Interviewer: The target is a DUF3168 domain-containing protein from Bifidobacterium: MLSIETTLVQFLNRQPELTGIPVSTDVPPQRPERFVTVERVGGDETPFTDHPMLAIQCWGTSRMQASFLAQRVKTLLERATRIPAVARVRIESTLNDPLDEHTPRYQITAELTVHKHM

The starting nanobody, numbered sequentially along its chain, is: QVQLQESGGGLVQAGGSLRLSCTTSGFTGSILFVSWFRQAPGEEREFVGRIYVKSRYIRYADSVKGRFTISRDNAKNTFYLQMNSLKTEDTAVYYCAANAAGSEPLYWGQGTQVTVSS

Designer: All structures and binding changes here are computed predictions, not laboratory observations.

Interviewer: The binder's Ser103, in CDR3, only grazes the target's Ser93. Does Ser103Tyr weaken or strengthen the grip?

Designer: It greatly weakens the predicted grip. The mutant has no reliable binding pose, so I can only suggest that a large ring is hard to fit beside this target strand.

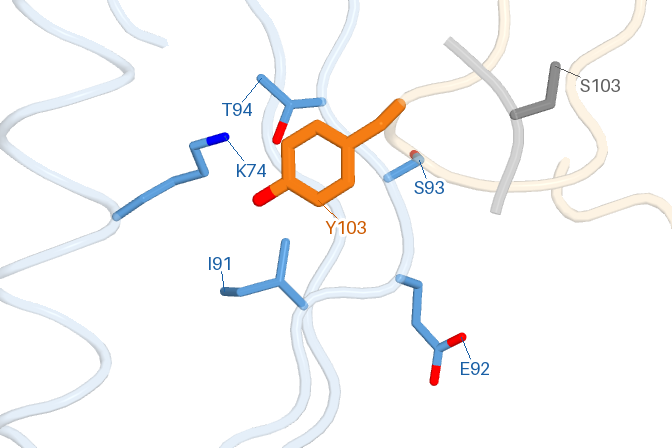
Ser103Tyr is overlaid on the baseline pose near target Glu92 and Ser93, with the old side chain gray, the new one orange and target residues blue. These views use one predicted model apiece and draw its polar contacts as dashes; the text follows the consensus of the predictions, so the two can differ.

Interviewer: Tyr57, in CDR2, hydrogen-bonds to target Glu39 and rests against both it and Val41. Is binding impaired by Tyr57Met?

Designer: Yes, predicted binding is badly impaired. Methionine keeps the Val41 contact but loses Glu39, and the binder's framework Glu44 loses a hydrogen bond to target His102. A flexible chain probably covers this surface less well than a flat ring.

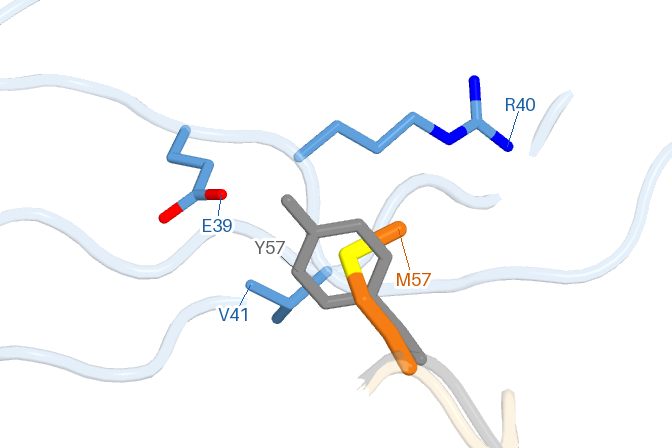
Tyr57Met is shown with target Glu39, Arg40 and Val41.

Interviewer: Gly102, in CDR3, makes a backbone-to-backbone hydrogen bond with target Glu92. Does Gly102Tyr give the target a stronger partner than the baseline?

Designer: No, a much weaker one, by prediction. No dependable pose emerges. The loop may lie too close to the target for a bulky side chain, or need a bend that tyrosine resists.

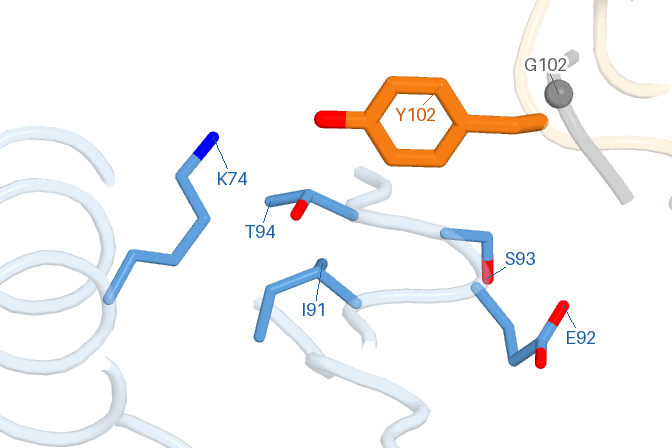
Gly102Tyr is overlaid on the baseline pose near target Ile91, Glu92 and Ser93.

Interviewer: Glu104, also in CDR3, brushes target Thr94 and Leu95. Would Glu104Pro make the binder better?

Designer: Probably not; predicted binding looks unchanged, so the baseline stays. Proline makes no lasting contact, which suggests those light touches contribute little.

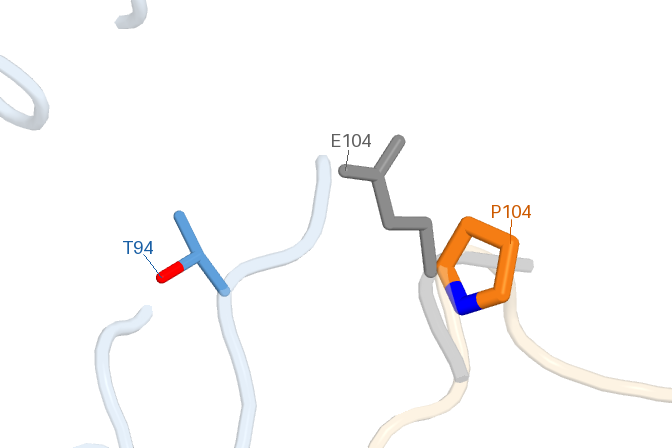
Glu104Pro is shown beside target Thr94.

Interviewer: Back to the binder's Tyr57, lying against target Glu39 and Val41. Does Tyr57Trp loosen or tighten the grip?

Designer: It loosens the modelled grip. Tryptophan still touches both residues, without the hydrogen bond to Glu39. The contacts alone don't settle the cause, but the larger double ring may fit less comfortably.

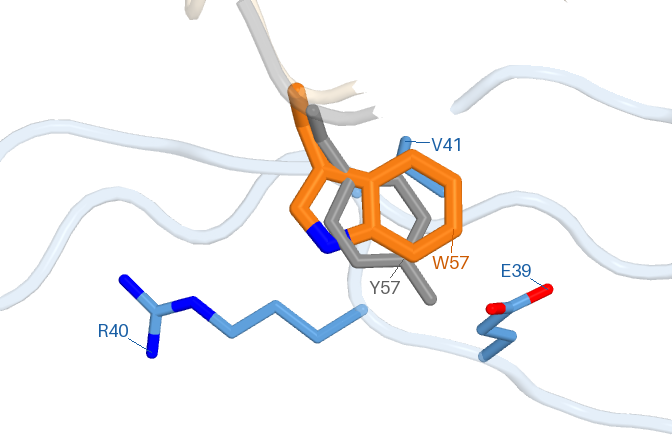
Tyr57Trp is shown with target Glu39, Arg40 and Val41.

Interviewer: One mutant pairs Tyr57His with Gly102Asp, changing the binder residues that hydrogen-bond to target Glu39 and Glu92. Is binding impaired?

Designer: Yes, severely, in the prediction, and there is no trustworthy pose. Histidine offers a smaller, more polar ring, while aspartate could bring negative charge near Glu92. Either or both could be responsible.

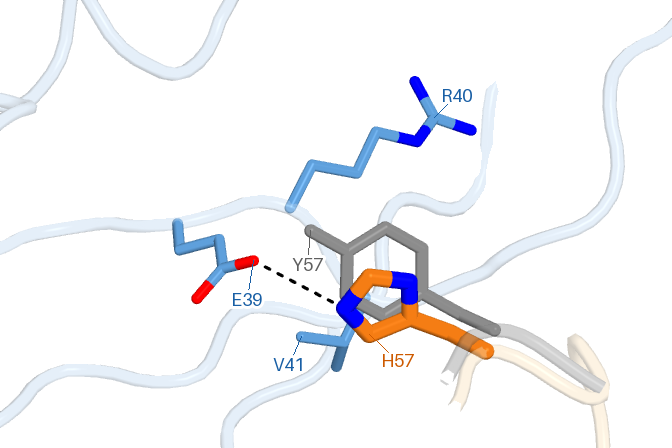
Tyr57His is shown with target Glu39, Arg40 and Val41.

Interviewer: Gly102Glu alone replaces the glycine bonded to target Glu92's backbone. Does the target get a stronger partner?

Designer: No, it is expected to get a weaker one. The backbone bond disappears and the new glutamate only skims Glu92. Added bulk, perhaps with repulsion between the two acids, likely disturbs the loop's fit.

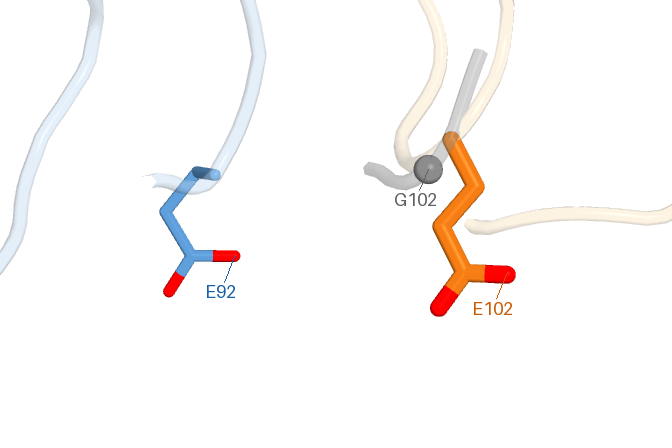
Gly102Glu is shown beside target Glu92.

Interviewer: Pro105, in CDR3, has no consistent contact with the target. Would Pro105Glu make the binder better?

Designer: Probably, yes; predicted binding is far better, and this becomes the baseline. Glutamate forms a salt bridge with Arg63, on a target helix, and a hydrogen bond with target Asn96. The binder's Glu104 also gains a backbone-to-backbone bond with Asn96. The matching charge probably helps, and removing proline's constraint may let the loop settle along the strand.

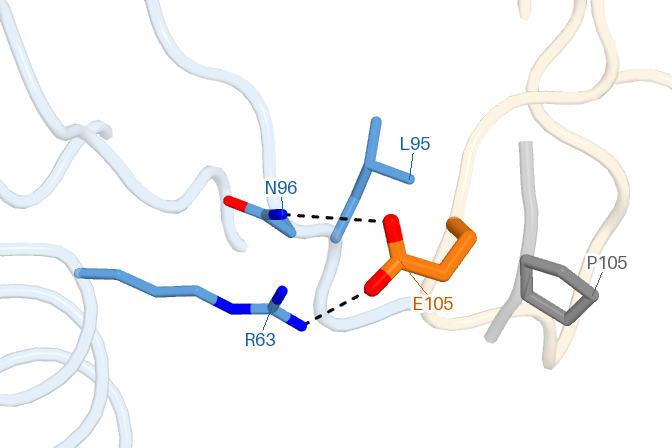
Pro105Glu is shown with target Arg63, Leu95 and Asn96.

Interviewer: Tyr52, in CDR2, leans on target Val41 and hydrogen-bonds to target Gln107. Does Tyr52Gln weaken or strengthen the grip?

Designer: It sharply weakens the computed grip, leaving the pose uncertain. Glutamine can form hydrogen bonds too, so I suspect it lacks the ring's reach and broad packing surface.

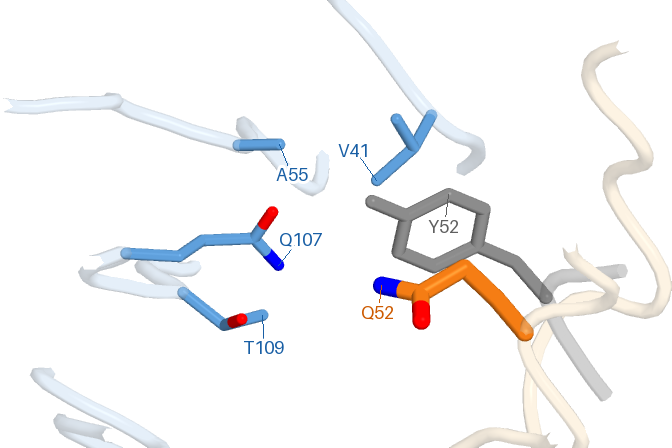
Tyr52Gln is shown with target Val41, Gln107 and Thr109.

Interviewer: The binder's new Glu105 engages target Arg63 and Asn96. Is binding impaired by Glu105Lys?

Designer: Yes, it is predicted to be. Lysine loses both interactions and merely brushes target Leu95, and the neighbouring backbone bond to Asn96 goes too. A positive charge is probably unwelcome near Arg63, and simply being rid of proline seems insufficient to make these contacts.

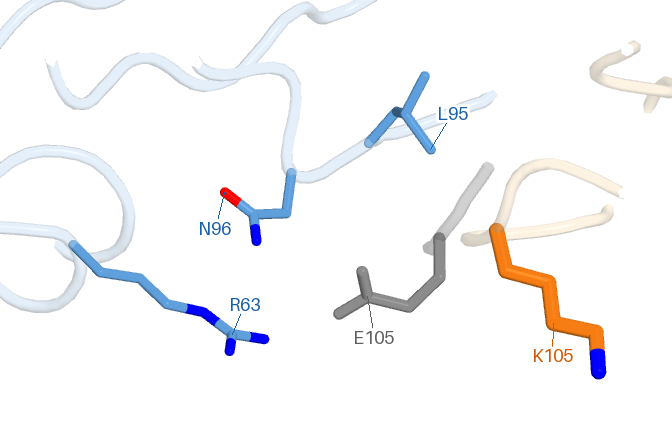
Glu105Lys is shown with target Arg63, Leu95 and Asn96.

Interviewer: Ser30, in CDR1, makes no stable target contact, while Leu106, in CDR3, sits against target Leu95. Do Ser30Pro and Leu106Tyr together give the target a stronger partner?

Designer: Yes, a stronger one as modelled, and both join the baseline. Tyrosine keeps the Leu95 contact and also reaches target Asp97, touching it and forming a hydrogen bond. That is a plausible explanation, but proline, though it has no lasting contact either, might stiffen CDR1. This mutant cannot separate their effects.

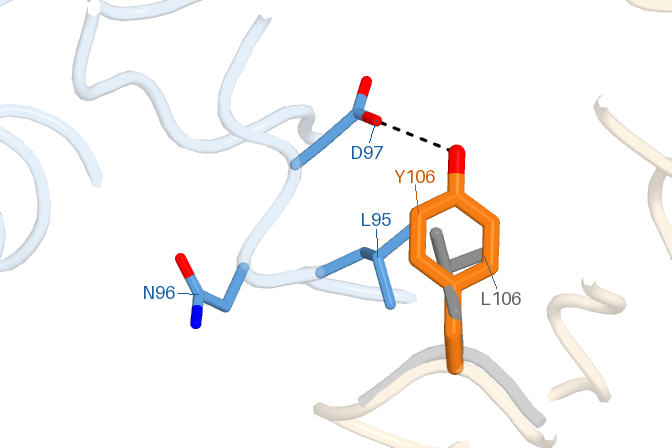
Leu106Tyr is shown with target Leu95, Asn96 and Asp97.

Interviewer: Consider the binder's Gly102 again, with its backbone bond to target Glu92. Would Gly102Ser make the binder better?

Designer: Probably not; computed binding looks about the same, and glycine stays. Serine holds no steady contact, and the binder's Leu32 loses touch with target Thr109, while its Glu105 gains packing against target Asn96. The backbone bond thus seems dispensable, and small size may matter more here.

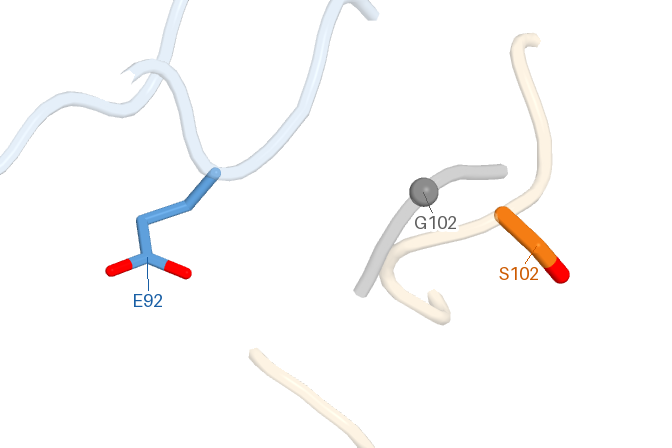
Gly102Ser is shown beside target Glu92.

Interviewer: Tyr57Phe removes the hydroxyl from the tyrosine that hydrogen-bonds to target Glu39 and covers Val41. Does it weaken or strengthen the grip?

Designer: Neither; the predicted grip is essentially unchanged, so tyrosine stays. Phenylalanine lies against both residues without the hydrogen bond. Taken with methionine and tryptophan, this suggests that the ring's size and shape are what count.

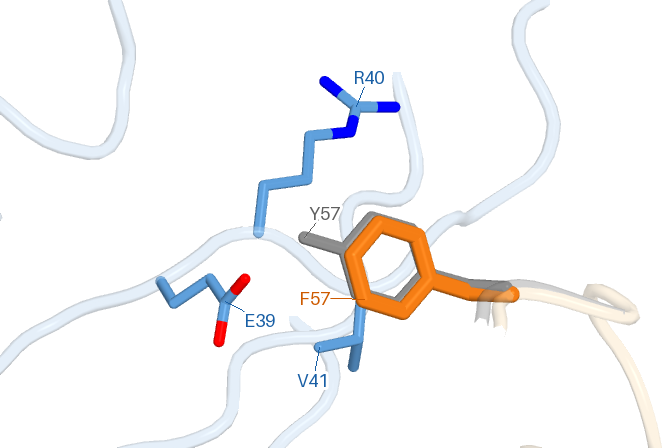
Tyr57Phe is shown with target Glu39, Arg40 and Val41.

Interviewer: The binder's Glu104 now pairs its backbone with that of target Asn96. Is binding impaired by Glu104Gln?

Designer: No, it is preserved in the prediction, and the baseline stands. Glutamine makes the same backbone bond, so the side chain's charge appears unimportant.

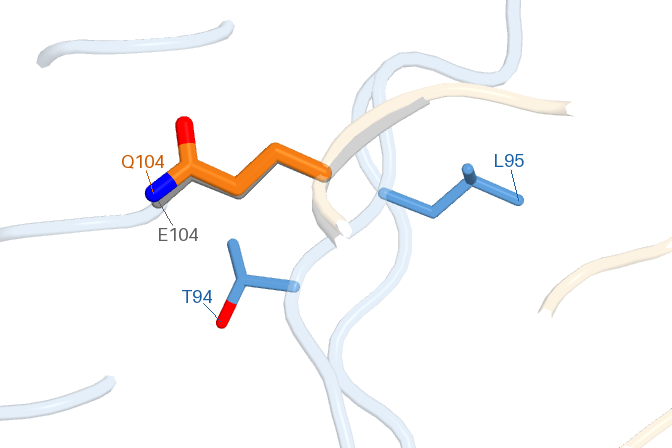
Glu104Gln is shown with target Thr94 and Leu95.

Interviewer: Leu32, in CDR1, nestles against target Glu92 and Thr109. Does Leu32Val give the target a stronger partner?

Designer: Yes, a stronger predicted partner, and it becomes the baseline. Valine keeps both contacts and adds target Ser93. The binder's Tyr52 now reaches target Thr109, and its Tyr57 trades packing on target Glu39 for Gly42. Hydrogen bonds from the binder's Gly102 to target Glu92, and from its Glu44 to target His102, are lost. The shorter side chain may let the surfaces fit together well enough to outweigh those losses.

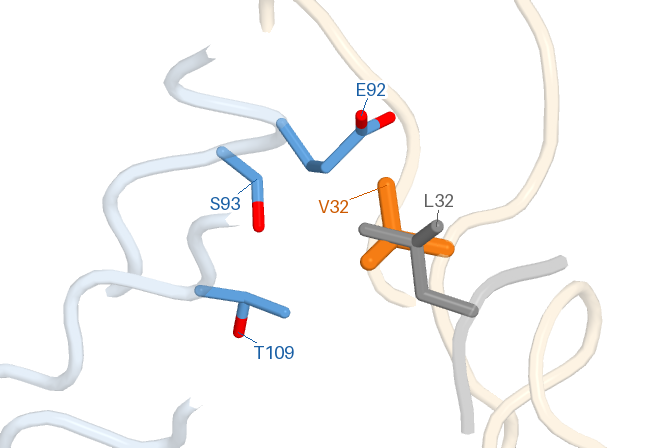
Leu32Val is shown with target Glu92, Ser93 and Thr109.

Interviewer: Ser55, in CDR2, hydrogen-bonds to the backbone of target Val41 and touches the adjacent Gly42. Would Ser55Asn make the binder better?

Designer: Probably not; modelled binding looks unchanged, so serine stays. Asparagine gives up the Gly42 contact but keeps the hydrogen bond, which may be all this position needs.

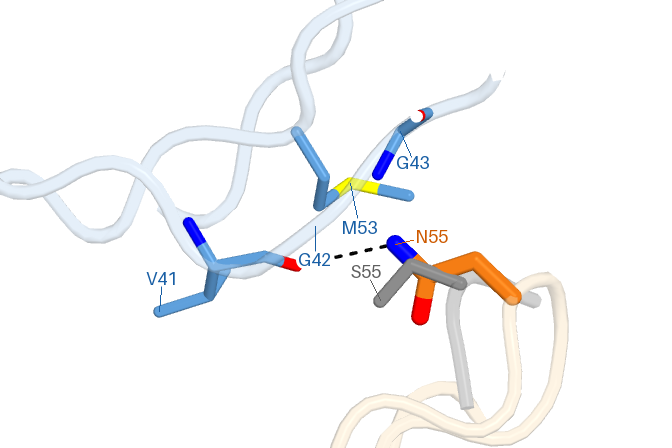
Ser55Asn is shown with target Val41, Gly42, Gly43 and Met53.

Interviewer: Which design comes out best overall?

Designer: The one carrying Ser30Pro, Leu32Val, Pro105Glu and Leu106Tyr. Its interface is modelled with confidence, and it is predicted to bind far better than the start: QVQLQESGGGLVQAGGSLRLSCTTSGFTGPIVFVSWFRQAPGEEREFVGRIYVKSRYIRYADSVKGRFTISRDNAKNTFYLQMNSLKTEDTAVYYCAANAAGSEEYYWGQGTQVTVSS

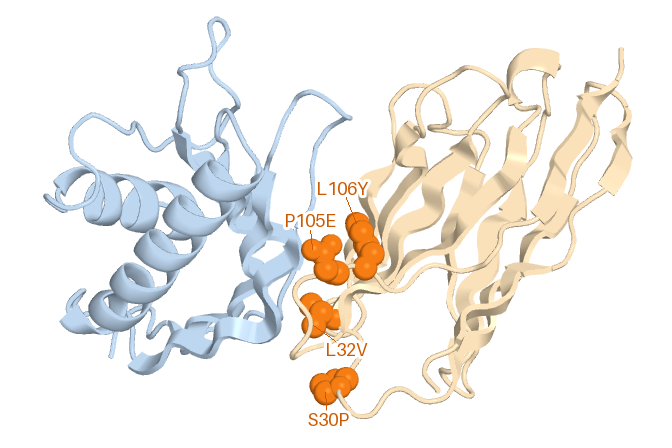
The whole final complex is shown with the target pale blue, the binder pale orange and the side chains that differ from the start as orange spheres.

Interviewer: What does this target want from a binder?

Designer: In CDR3, the predictions favor glutamate at 105, facing target Arg63 and Asn96, with the backbone at 104 also bonding to Asn96. They favor tyrosine at 106, over target Leu95 and Asp97, at least alongside proline at 30. In CDR1, compact valine suits position 32. In CDR2, they favor rings against target Val41, meaning tyrosine at 52 and tyrosine or phenylalanine at 57, with a small hydrogen-bond donor at 55.

The modelled interface also includes salt bridges from the binder's Arg50, Lys54 and Arg59 to target Asp97, Glu111 and Glu39 respectively, while its Phe33 and Asn99 rest on target Leu95, though no mutant here tests those positions. The predictions argue against large side chains at 102 or 103, a positive charge at 105, losing the ring at 52 or 57, and enlarging it at 57.